# Designing a minibinder against RlpA

Target, endolytic peptidoglycan transglycosylase RlpA from Acetobacteraceae: MNQAAAAERKAATQQQPQRAQQAKPQRGKASYYAPKFNGRRMANGRPFNPNANNAAHKTLPLGTTAQVTNLQNGRTAEVKVEDRGPFVPGRVIDVSPRTAEQLGMKREGTVPVEVRPLQVPDRDERVAAR

Starting binder, 69 residues: DDAELEAAWAAFLERLESGEESIEAIAREFARFYKRNRRRLGRSRLGFQFERFLHSVFNPREYERLLRD

A model of the two together, with the target as the first chain:
Amino acid sequence: MNQAAAAERKAATQQQPQRAQQAKPQRGKASYYAPKFNGRRMANGRPFNPNANNAAHKTLPLGTTAQVTNLQNGRTAEVKVEDRGPFVPGRVIDVSPRTAEQLGMKREGTVPVEVRPLQVPDRDERVAAR
Amino acid sequence: DDAELEAAWAAFLERLESGEESIEAIAREFARFYKRNRRRLGRSRLGFQFERFLHSVFNPREYERLLRD
């Protein structure tokens, strides 16, 4: 009658990072959230945290992880898409202040970037987030 | 949650995407709309999107001035 629930944890199919790595990178401008928005509700319902890797993108599924490369200095950071926008034309992603520090972009405010999706969540997760 | 506010937001986005008007001009109309509806928008998710857009167009002093009074 005892169930071996532990065995099911190992039978799960792995995510396929190759799918996300094969997606075409997107180029445009990046900016970052103002720190004053700490705790504001993002599109996925979670509070924005200036010290985490929250990011906003218009169309990538919520939950997507992506690599952002600052094209001026070559620095990179990994982010998670949790919000929508930015909606200013030419701008493709907003990142947290923490990520902006990692990318060396805090003084300039806006920099050219490449956004490369790494892992896209499954369909049910995207629908639940809207 | 307010369908009227969501529809207004969508209409503003459509105007931005068309590229036919000045982003700053659209953003100033956007700011006036936000102020008229501040109570309903408040700290809602949609209000956050309004504020993020305005913050991305205007420098910090202009942003503060637009949303005060």

The site on RlpA includes a helix bearing Lys36 and Phe37, a strand running from Arg40 to Met42, the acidic Asp83 and Asp94, and a loop carrying Phe87, Val88, Pro89 and Arg91. The binder meets it mainly through helix 3. All structures and binding outcomes here are computed, not measured. Each variant is made from, and compared with, the running best.

## The aromatic patches

For binding to the target, is the F48L variant an upgrade or a downgrade?

Prediction: A large downgrade. In helix 3, the binder's Phe48 lies against target Tyr33, Phe37, Arg40 and Arg41. Leucine reaches Met42 but loses Tyr33 and Arg41, and binder Arg45 leaves Met42. In this background, the smaller side chain seems to cover the patch less well.

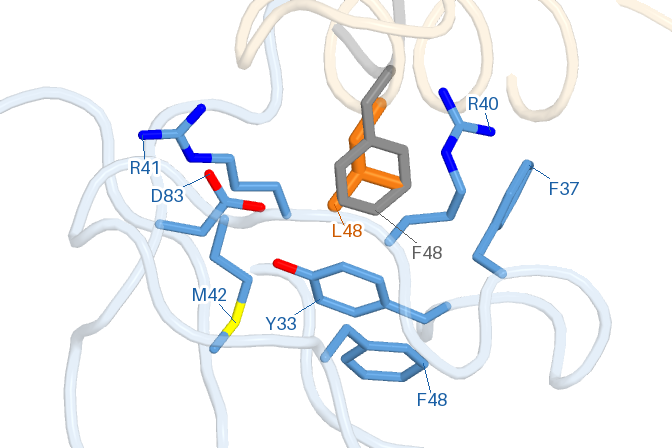
F48L near target Tyr33, Phe37, Arg40 and Met42, with the old side chain gray, the new one orange and target residues blue. Each close-up shows one of several predicted models, with close polar atoms joined by dashes; the discussion ignores those that don't recur across predictions.

Is the L13S variant's binding stronger or weaker?

Prediction: Weaker. Leu13, in binder helix 1, rests on target Phe87, while serine makes no lasting contact. Binder Gln49 picks up Phe87, but apparently cannot replace the hydrophobic cover.

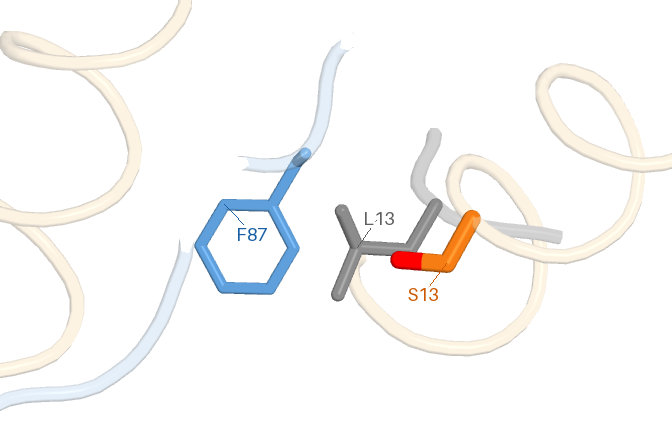
L13S beside target Phe87.

## Helix 3 and its charged partners

Should R45E, R52E, F53W and E64M go forward together for affinity maturation?

Prediction: No; they seem to undermine binding. Binder Arg52 originally forms salt bridges with target Asp83 and Asp94, which glutamate would probably repel. The binder docks differently: Glu45 and Glu52 pair with target Arg126, Trp53 trades Phe87 and Val88 for the Lys58 backbone, and Met64 lacks the old bridge to Lys36. No single mutation can be blamed.

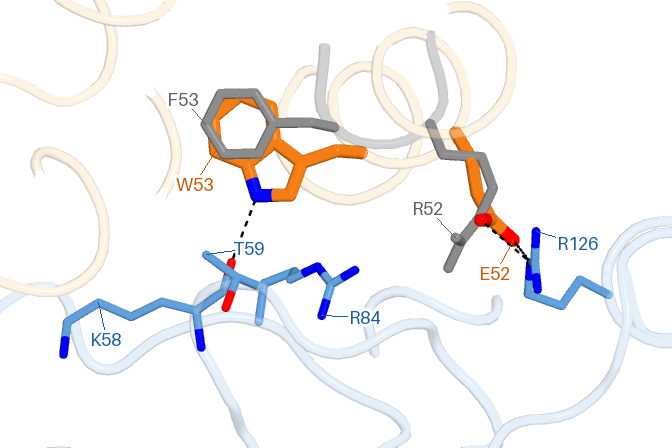
R52E and F53W near target Lys58, Arg84 and Arg126, with the old binder laid onto the new pose.

Would S56D help or hinder this binder's hold on the target?

Prediction: Neither. Binder Ser56 only grazes target Val88 and Arg91. Aspartate packs against Val88 and pairs with Arg91, but also sits near target Asp94, so attraction and repulsion may cancel. The starting design remains the running best.

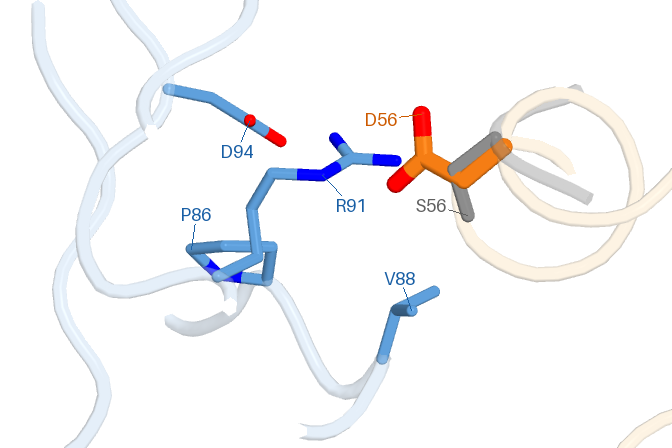
S56D among target Val88, Arg91 and Asp94.

Is the variant with I23E, F48I, R52H and E64D an upgrade or a downgrade?

Prediction: A large downgrade. The complex cannot be modelled reliably, so the new contacts are unknown. The mutations put a charge where binder Ile23 touched target Pro89 and shorten the side chains that reached Phe37, Asp83 and Lys36; any could contribute.

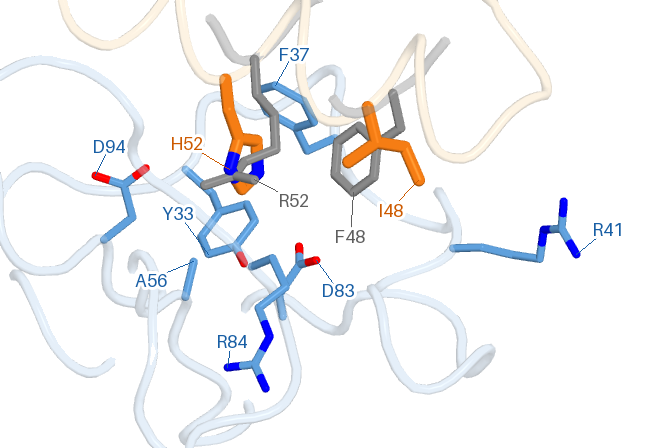
R52H and F48I near target Tyr33, Phe37, Asp83 and Asp94.

With R45A, F48L, H55D and S56D, is binding stronger or weaker?

Prediction: Stronger, and this becomes the running best. Binder Asp55 keeps histidine's contact with target Phe37 and adds a salt bridge to Lys36, while Asp56 pairs with Arg91. Ala45 touches Arg41 instead of Met42 and Ala43, and binder Gln49 gains Arg84 and Phe87.

A less positive binder plausibly suits this basic surface, though the credit belongs to the set. On their own, F48L is predicted to hurt and S56D to be neutral, so context matters.

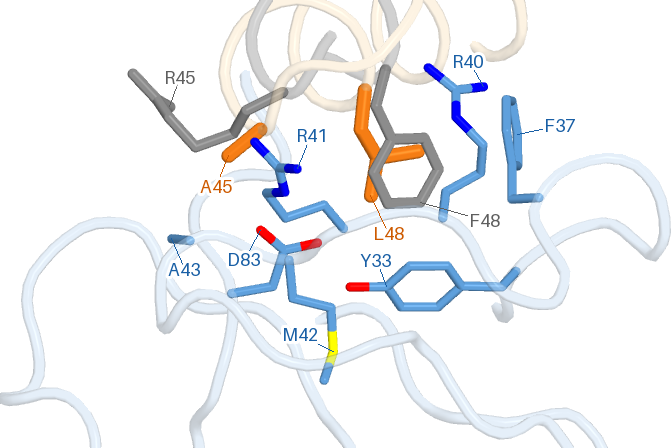
F48L and R45A near target Phe37, Arg40, Arg41 and Met42.

Do D2R, W9F, E14A and D55A together belong in the next round?

Prediction: No; they seem to undermine binding severely, and no dependable pose emerges. Binder Asp2 and Glu14 had no steady target contacts, but Trp9 lay on Phe87 and Asp55 paired with Lys36. Losing that salt bridge is one possible cause, as is the overall shift toward positive charge.

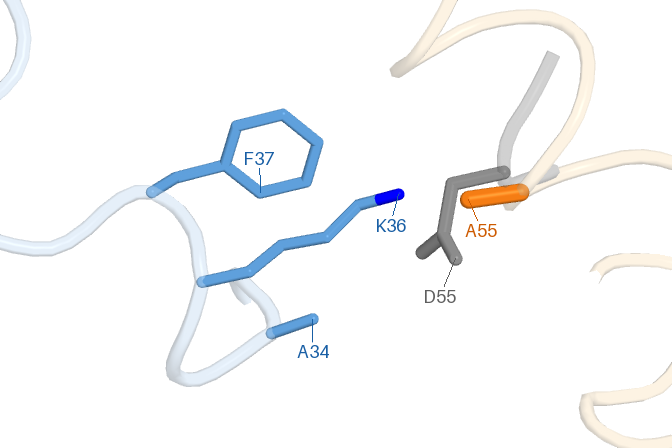
D55A near target Ala34, Lys36 and Phe37.

## Around the Arg40 strand and Lys36

Hypothetically, would R43D improve binding or worsen it?

Prediction: Improve it, giving a new running best. This binder loop position only brushes target Arg41 before, and Arg40 and Arg41 after, while binder Leu48 loses Met42. The contacts do not explain the gain; removing a positive charge near the target's arginines may.

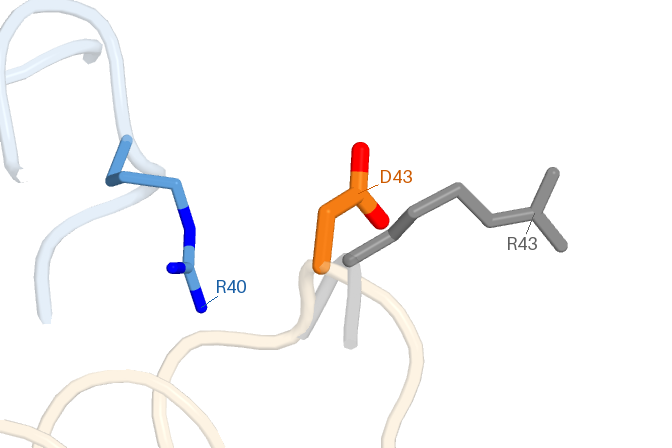
R43D near target Arg40.

Is combining L13I, A45F, L48F and R52D an upgrade or a downgrade?

Prediction: A large downgrade, with no trustworthy pose. R52D puts an acid where the binder's arginine paired with target Asp83 and Asp94. That is a likely culprit, but the side chains facing Phe87, Arg41 and Phe37 change too.

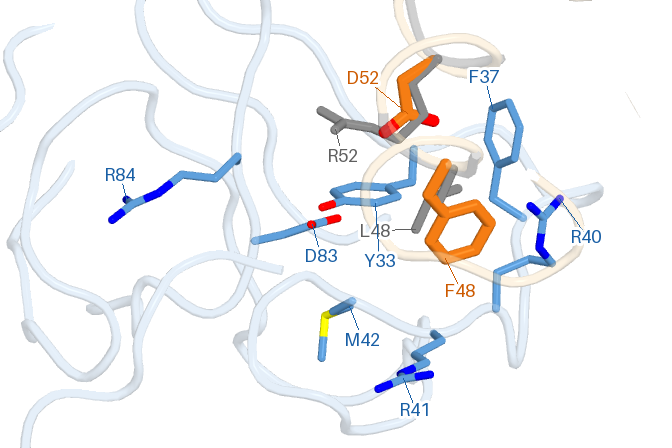
R52D and L48F near target Tyr33, Phe37 and Asp83, with the variant laid onto the earlier design's pose.

Pick the word for binding with W9F, L48F, D55A and L67M: stronger or weaker?

Prediction: Weaker. Binder Phe9 still touches target Phe87, Phe48 regains Tyr33 and Met42, and position 67 stays off the interface. However, Ala55 cannot pair with Lys36, binder Tyr63 also leaves Lys36, and Glu51 leaves Phe37. Losses along this target helix may outweigh the restored aromatic packing.

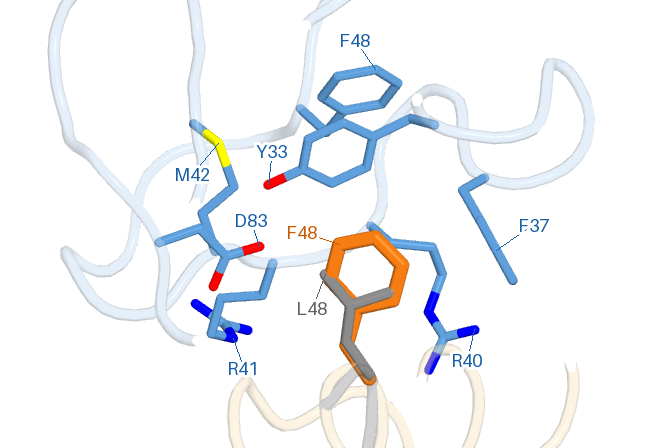
L48F near target Tyr33, Phe37, Arg40 and Met42.

Should A27G be kept for affinity maturation?

Prediction: Yes; it seems to boost binding and joins the running best. Neither residue at this position in binder helix 2 holds a contact with the target. Elsewhere, the backbone of binder Gly42 gains a hydrogen bond to target Arg40, and Leu48 recovers Met42. Removing the methyl group may let the binder settle slightly differently.

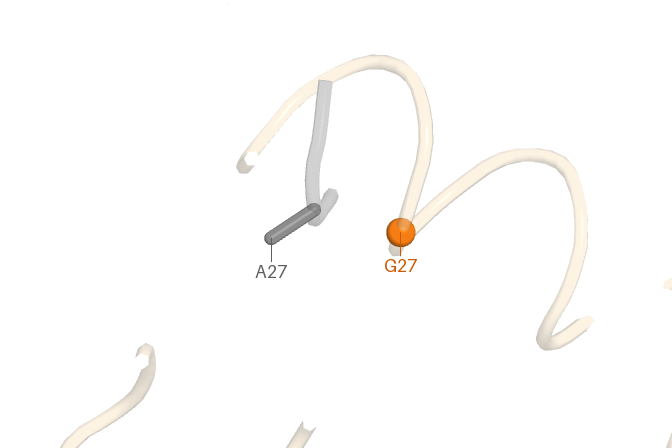
A27G, with no target residue close enough to be drawn.

Would D55Y leave the binder better or worse at binding?

Prediction: Much worse. Tyrosine keeps target Lys36 and Phe37 within reach and adds Ala34, but gives up the salt bridge to Lys36. This isolated mutation suggests that charge matters more here than extra packing.

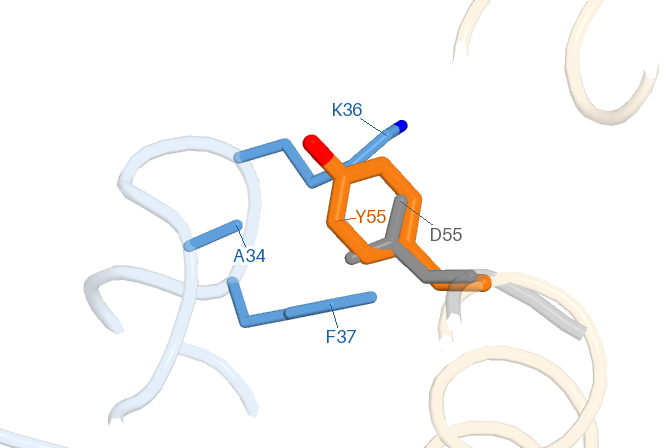
D55Y against target Ala34, Lys36 and Phe37.

## Charge and packing across the site

Do L13F, S44D, L48D and D56F add up to an upgrade or a downgrade?

Prediction: A large downgrade, and the binder's placement is uncertain. L48D puts a charge where leucine met target Phe37 and Met42, and D56F removes Arg91's partner. Their effects cannot be separated from added bulk beside Phe87 or the new acid in the binder's loop.

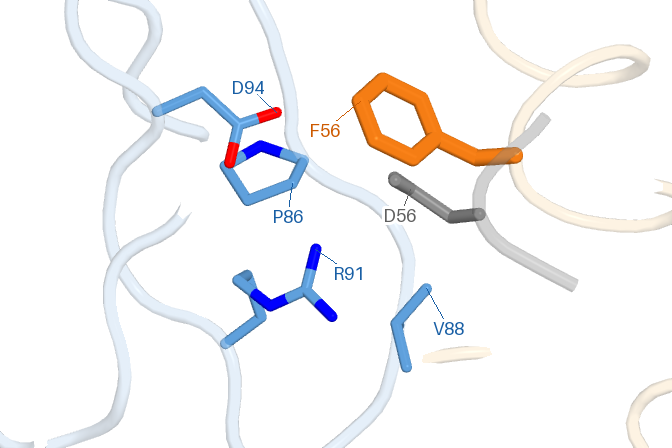
D56F near target Val88, Arg91 and Asp94.

Is binding stronger or weaker with E51K?

Prediction: Far weaker, with no reliable pose. Glu51, in binder helix 3, lies against target Phe37 and forms a salt bridge with Arg40. Lysine presumably turns that attraction into repulsion.

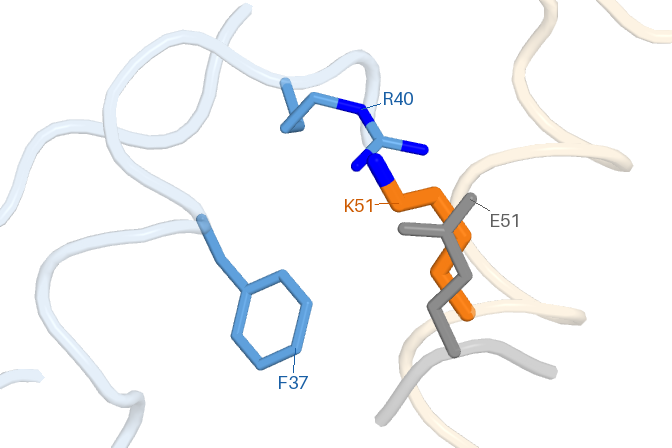
E51K near target Phe37 and Arg40, with the variant laid onto the earlier design's pose.

Should E51M be carried forward?

Prediction: No; it seems to undermine binding badly. Methionine packs against target Phe37 and Arg40 but forms no salt bridge, and binder Ile23 shifts from Pro89 to Val88. Since a neutral side chain also fares poorly, the negative charge itself appears important.

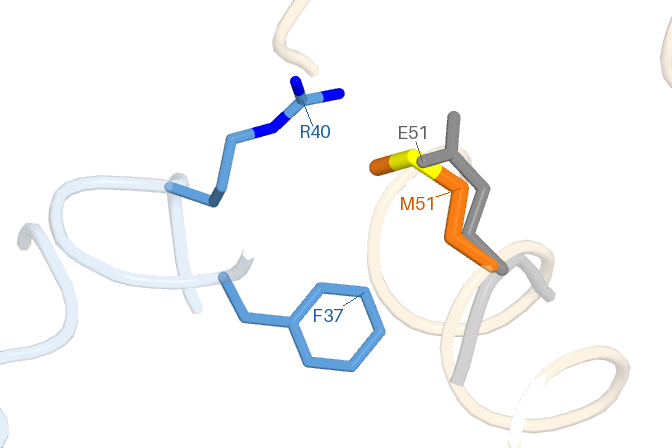
E51M against target Phe37 and Arg40.

Hypothetically, would D43Y tighten or loosen the binder's grip on RlpA?

Prediction: Neither, so the running best keeps Asp43. Tyrosine, like aspartate, only skims the target's arginines, and binder Ile23 loses Pro89 at no evident cost. The earlier gain from R43D therefore probably comes from removing arginine more than from adding an acid.

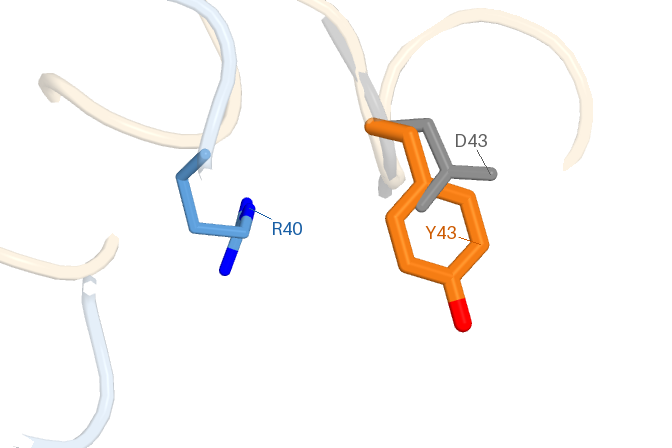
D43Y near target Arg40.

## What the RlpA site asks of a binder

The best design carries A27G, R43D, R45A, F48L, H55D and S56D. It is predicted to bind far better than the start, with a confidently modelled interface.

Its sequence: DDAELEAAWAAFLERLESGEESIEAIGREFARFYKRNRRRLGDSALGLQFERFLDDVFNPREYERLLRD

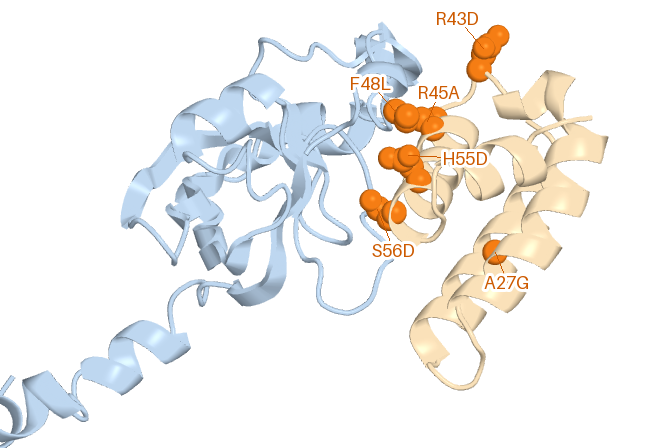
The whole final complex, with the target pale blue, the binder pale orange and side chains that differ from the start as orange spheres.

The predictions favor a helix 3 that matches the target's charges. The clearest needs are acids at binder positions 51 and 55, facing target Arg40 and Lys36. Binder Arg52 pairs with target Asp83 and Asp94, and every variant replacing it fares worse, though always with other mutations present. Binder Asp56 pairs with target Arg91 but brings no predicted gain alone.

Hydrophobic packing supports these pairs. Binder Trp9, Leu13 and Phe53 cover target Phe87, and position 48 lies on Phe37, where the choice of leucine or phenylalanine seems to depend on its neighbors. Away from direct packing, the predictions favor glycine at binder position 27 and accept aspartate or tyrosine at 43.

They argue against arginine at 43, a small polar residue at 13, and trading the salt bridges at 51 or 55 for uncharged bulk.